The target is an HMA domain-containing protein from a Pseudomonadota bacterium.

Target sequence: MRAVVIAISGMNNAAVARSVRSALELIRGVQDVEVRPQSAEAHVRFDPELVDDWQLCRAVQAVGCRGELRT

Starting nanobody, numbered sequentially along its chain: EVQLVESGGGLVQPGGSLRLSCAASGRLSSTGVMGWYRQAPGKGRELVAGIFLDDGSTGYADSVKGRFTISRDNAKNTLYLQMNSLRPEDTAVYYCAFLDSPGAPKLERNYKYWGQGTLVTVSS

All structures and effects on binding described here are computed, and none has been measured.

## Candidate 1: S57W

The mutation S57W, in the binder's CDR2, makes the modelled interaction much stronger than that of the starting design. Serine rests only against target R58, whereas tryptophan spreads across W54, C57, R58 and Q61 of the target's helix and hydrogen-bonds to Q61. The broad indole probably covers surface that serine cannot reach. Binder A104 also gains contact with target L50, and binder P105 with target W54. This candidate becomes the incumbent.

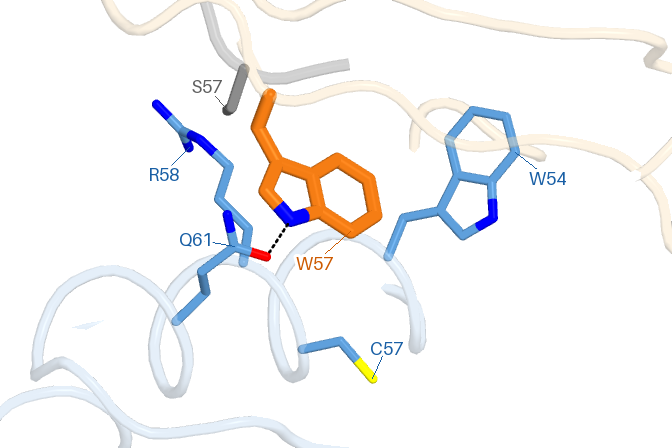
S57W is shown with the old side chain in gray, the new one in orange, and target W54, C57, R58 and Q61 in blue. Each close-up shows one of several predicted models, with close polar atoms joined by dashes; the text follows the consensus of the predictions, so the two can differ.

## Candidate 2: A104I

With A104I in CDR3, predicted affinity decreases sharply. The incumbent's alanine fits against target loop residues L50 and V51, while its backbone hydrogen-bonds to target L50 and Q55. The isoleucine variant has no reliable placement on the target. A bulky, branched side chain may prevent the close approach these backbone bonds need, and alanine stays.

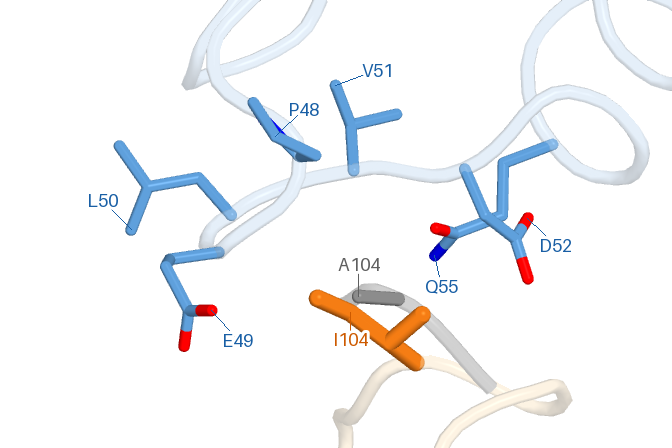
A104I is shown with target P48 through D52 and Q55.

## Candidate 3: F52L

F52L, in CDR2, leaves the modelled interaction much weaker. The binder's phenylalanine lies against target W54, Q55 and R58, but with leucine no convincing complex emerges. Both side chains are hydrophobic, which suggests that the reach and flat face of the ring matter here. The incumbent stands.

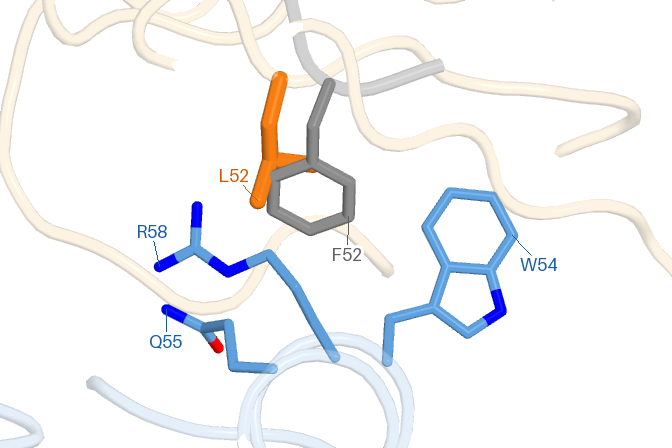
F52L appears beside target W54, Q55 and R58.

## Candidate 4: P105R

The CDR3 mutation P105R causes a large decrease in predicted affinity and is discarded. Proline nestles against target D52, W54 and Q55, whereas arginine finds no lasting partner and the binder shifts. Binder Y37 now hydrogen-bonds to target D52, and binder L99 meets target V51 and D52, but binder A104 loses its hold on target L50 and V51. Despite the acidic residue nearby, arginine seems too long or too polar for this spot.

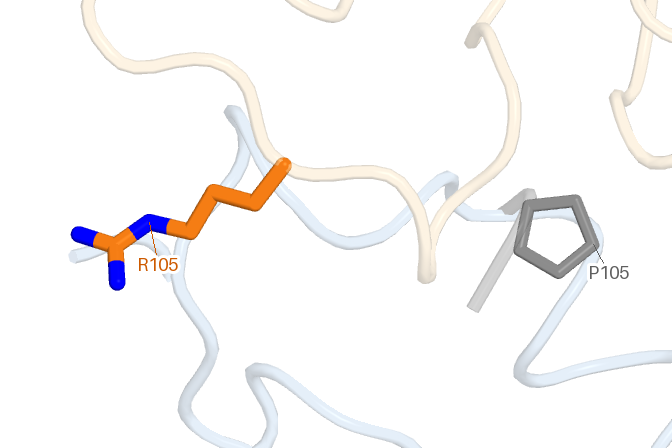
P105R is shown with the old binder laid onto the new pose and no target residue near enough to draw.

## Candidate 5: K106G

When CDR3 carries K106G, the modelled interaction gets much weaker. Lysine forms a salt bridge with target D53 and lies along target D52 and W54. Glycine keeps only the backbone hydrogen bond to target D52, and binder A104 loses its packing against target L50. Lysine probably contributes through both its charged tip and its hydrocarbon stem, and it is retained.

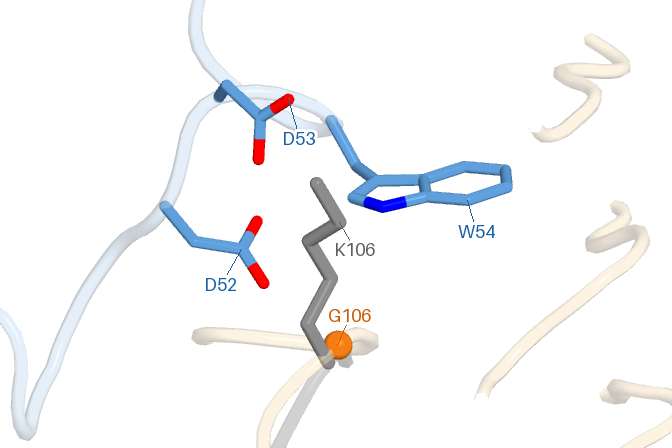
K106G is drawn with target D52, D53 and W54.

## Candidate 6: W57D

Predicted affinity decreases steeply with W57D in CDR2. The mutation removes the ring that spans target W54, C57, R58 and Q61, and the resulting complex is too uncertain to interpret. Aspartate could in principle pair with target R58, but a complementary charge appears to be no substitute for broad packing. Tryptophan stays.

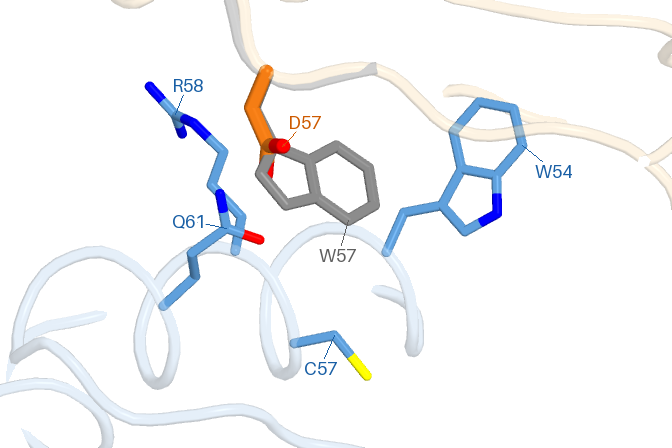
The W57D variant is laid onto the earlier design's pose, beside target W54, C57, R58 and Q61.

## Candidate 7: W57S+P105V

Combining mutations in CDR2 and CDR3, W57S+P105V weakens the modelled interaction. Binder S57 reaches only target R58, giving up the rest of tryptophan's footprint. Binder V105 keeps proline's contacts with target W54 and Q55 and exchanges packing on target D52 for a backbone hydrogen bond, while binder A104 loses its packing against target L50. Candidate 1 makes the missing tryptophan a likely cause, but this comparison does not isolate valine's effect. The incumbent is unchanged.

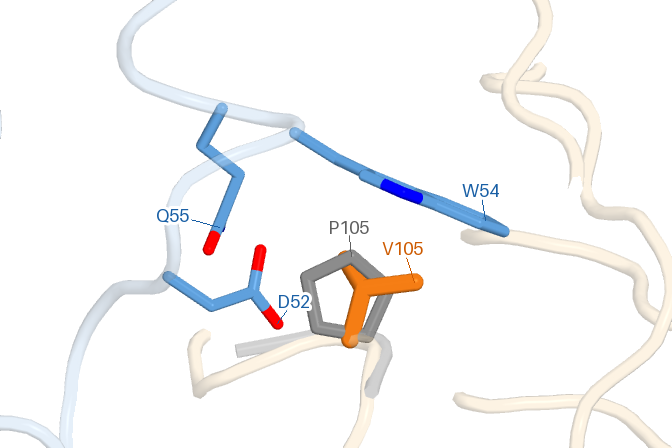
P105V, one mutation of the pair, is shown with target D52, W54 and Q55.

## Candidate 8: G59S+R109M

G59S+R109M, again in CDR2 and CDR3, greatly decreases predicted affinity. In the incumbent, G59 only grazes target W54, and R109 forms a salt bridge with target E49. The variant cannot be positioned with confidence. Crowding by serine, loss of the charge pair, or both could be responsible, and neither mutation is kept.

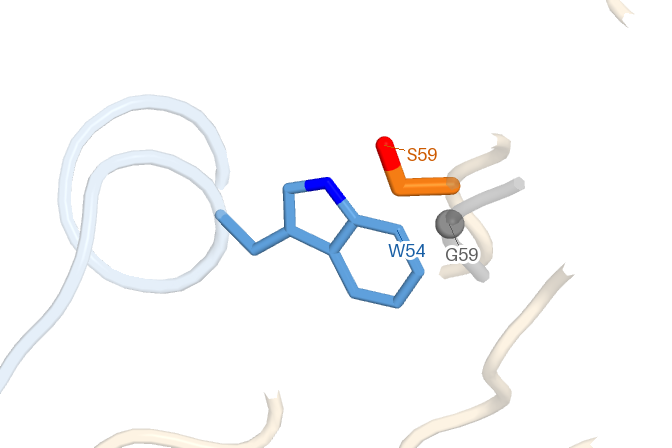
The G59S mutation is drawn next to target W54.

## Candidate 9: G50V

The modelled interaction gets weaker with G50V in CDR2. Valine packs against target W54, which glycine scarcely reaches, but binder P105 loses its own contact with that tryptophan. Filling an apparent gap may therefore disturb a better arrangement next door. Glycine remains.

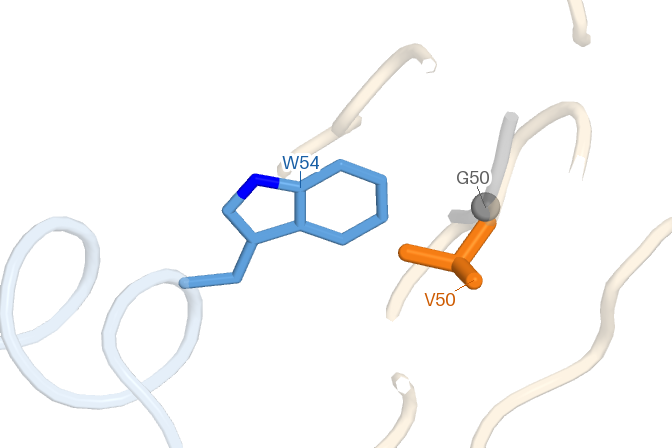
G50V is shown alongside target W54.

## Candidate 10: P105V

On its own, P105V increases predicted affinity. Valine preserves the packing against target W54 and Q55, and its backbone hydrogen-bonds to target D52. Proline lacks an amide hydrogen, so supplying one while keeping a compact nonpolar side chain plausibly explains the gain. The backbone of binder G103 also bonds to target Q55, although binder A104 no longer packs against target L50.

This candidate becomes the incumbent. It also shows that the decrease in candidate 7 comes from W57S, which masks a useful mutation.

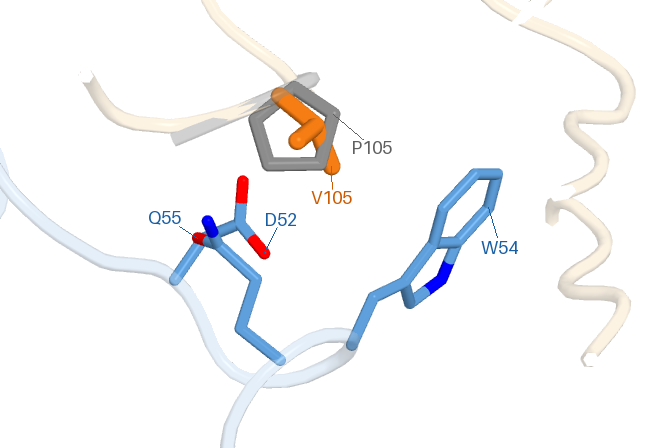
P105V appears with target D52, W54 and Q55.

## Candidate 11: L107I

L107I, in CDR3, leaves predicted affinity about the same. Leucine and isoleucine both rest against target E49, so moving the side chain's branch point seems to matter little here. With no clear gain, the incumbent keeps leucine.

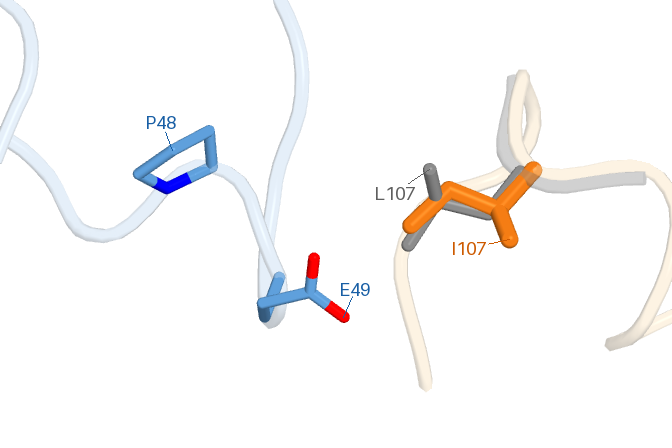
L107I is drawn beside target P48 and E49.

## Candidate 12: V105N

With V105N, the modelled interaction becomes far weaker. Valine's backbone bond to target D52 and its packing on target W54 and Q55 give way to a complex with no dependable geometry. Asparagine is similar in size and also has a backbone amide hydrogen, so the nonpolar character of valine is probably important. Valine is retained.

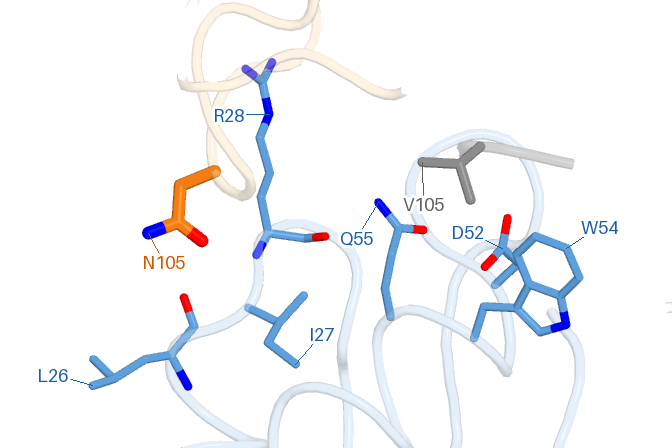
The V105N variant is laid onto the earlier design's pose, among target L26, I27, R28, D52, W54 and Q55.

## Candidate 13: G59W+V105Y

A large decrease in predicted affinity follows G59W+V105Y. Aromatic rings replace both the glycine at the edge of target W54 and the valine lying against target W54 and Q55, and no trustworthy binding mode results. Overcrowding around the target's tryptophan is plausible, though it cannot be assigned to either mutation. Both are dropped.

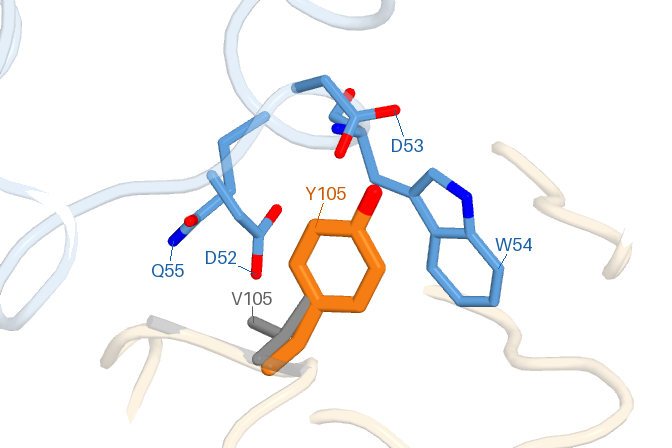
V105Y is shown with the variant laid onto the earlier design's pose, near target D52, D53, W54 and Q55.

## Candidate 14: A104K

A104K makes the modelled interaction much weaker. Lysine hydrogen-bonds to the backbone of target P48 and runs along target E49, L50 and V51, but alanine's backbone pairing with target L50 disappears. Binder L107 and R109 both lose target E49, and binder F52 loses target Q55. Taken with A104I, this suggests that a larger side chain unseats the loop even when it makes contacts of its own. Alanine stays.

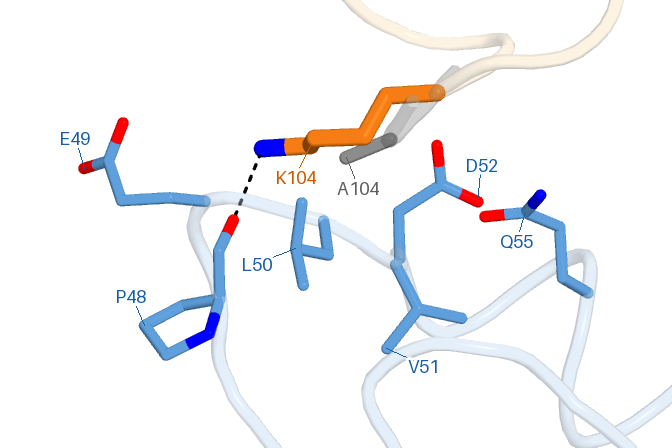
A104K is shown against target P48 through D52 and Q55.

## Candidate 15: D54F+L107Y

Predicted affinity decreases greatly with D54F+L107Y, in CDR2 and CDR3. Binder D54 forms a salt bridge with target R58, which phenylalanine only brushes. Binder Y107 still packs against target E49, and binder A104 gains packing on target E49 and L50, but the salt bridge from binder R109 to target E49 is lost. The missing charge pairs are a likely cause, although the mutations' effects cannot be separated. The incumbent stands.

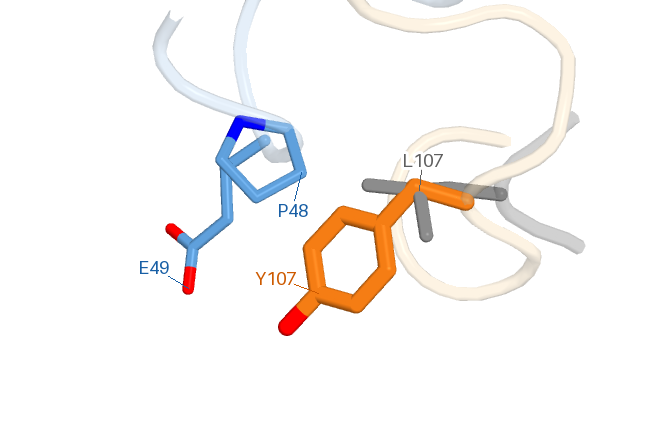
The L107Y mutation appears with target P48 and E49.

## Candidate 16: L99K+L107I

The CDR3 pair L99K+L107I strengthens the modelled interaction. Binder position 99 has no persistent target contact as either leucine or lysine, binder I107 keeps the contact with target E49, and binder G103 loses its backbone bond to target Q55. These contacts do not explain the gain. Because L107I alone is neutral, L99K appears responsible, either by itself or in concert with isoleucine. Both mutations pass into the new incumbent.

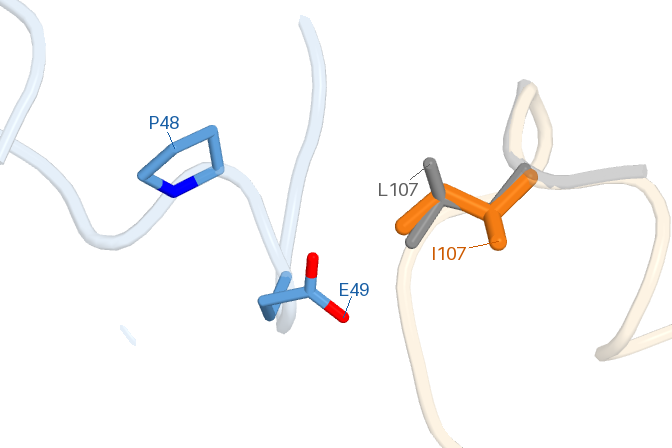
L107I, one mutation of the pair, is drawn with target P48 and E49.

## Candidate 17: G59L

G59L, in CDR2, sharply decreases predicted affinity. Leucine makes fuller contact with target W54 than glycine does, but binder W57 loses its contact with that residue. As with G50V, added bulk seems to displace an existing partner of the target's tryptophan. Glycine is kept.

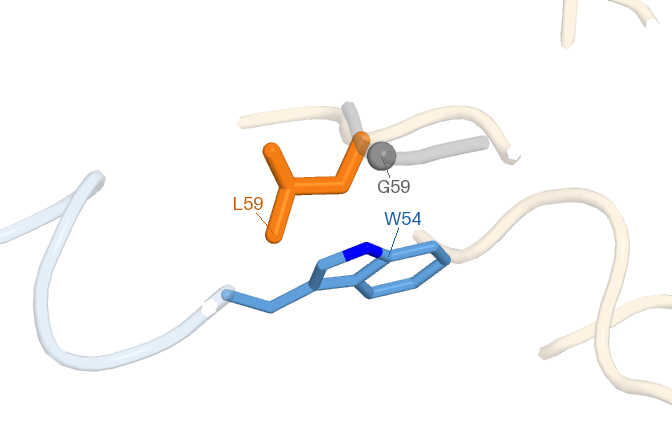
G59L is shown next to target W54.

## Candidate 18: F52Y

With F52Y in CDR2, the modelled interaction gets weaker. Either ring lies against target Q55 and R58, and the differences appear in CDR3. Binder A104 gains packing on target L50 but loses its backbone bond with target E49 and its contacts with target V51 and D52. The added hydroxyl may alter how the neighbouring loop sits. The incumbent keeps phenylalanine.

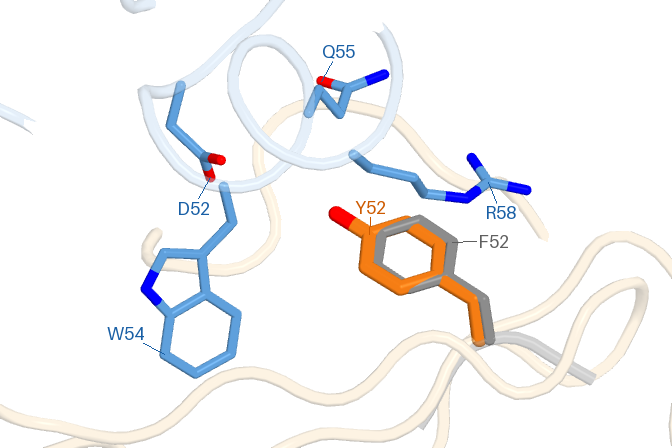
F52Y is drawn with target D52, W54, Q55 and R58.

## What the target wants from a binder

The best design overall is candidate 16, which carries S57W+L99K+P105V+L107I. Its predicted affinity is far higher than that of the starting nanobody, and its interface is modelled with confidence.

Final sequence: EVQLVESGGGLVQPGGSLRLSCAASGRLSSTGVMGWYRQAPGKGRELVAGIFLDDGWTGYADSVKGRFTISRDNAKNTLYLQMNSLRPEDTAVYYCAFKDSPGAVKIERNYKYWGQGTLVTVSS

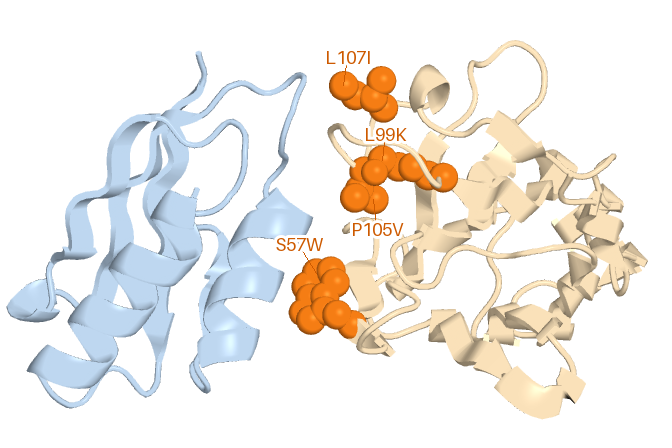
The whole final complex is shown with the target in pale blue, the binder in pale orange, and side chains that differ from the start as orange spheres.

Against the target's helix, the predictions favor aromatic packing from CDR2. Tryptophan at binder position 57 gives the largest gain, covering target W54, C57, R58 and Q61. At binder position 52, phenylalanine is preferred to leucine or tyrosine, while framework L47 supplies further contact with target W54.

Along the adjoining target loop, the predictions favor a close fit of the CDR3 backbone, with a small alanine at binder position 104 and a compact, nonpolar valine at 105. Binder position 107 accepts leucine or isoleucine. Lysine at binder position 99 is favored alongside I107, for reasons that remain unclear.

The preferred designs also match the target's charges: binder K106 pairs with target D53, binder D54 and D55 with target R58, and binder R109 with target E49. Of these binder residues, only K106 is tested by a single mutation, so the case for the others is less direct.

The predictions argue against bulk at binder position 104, arginine or asparagine at 105, and larger residues in place of binder G50 and G59 beside target W54. On this surface, a new contact is generally disfavored when it comes at the cost of the established packing and salt bridges.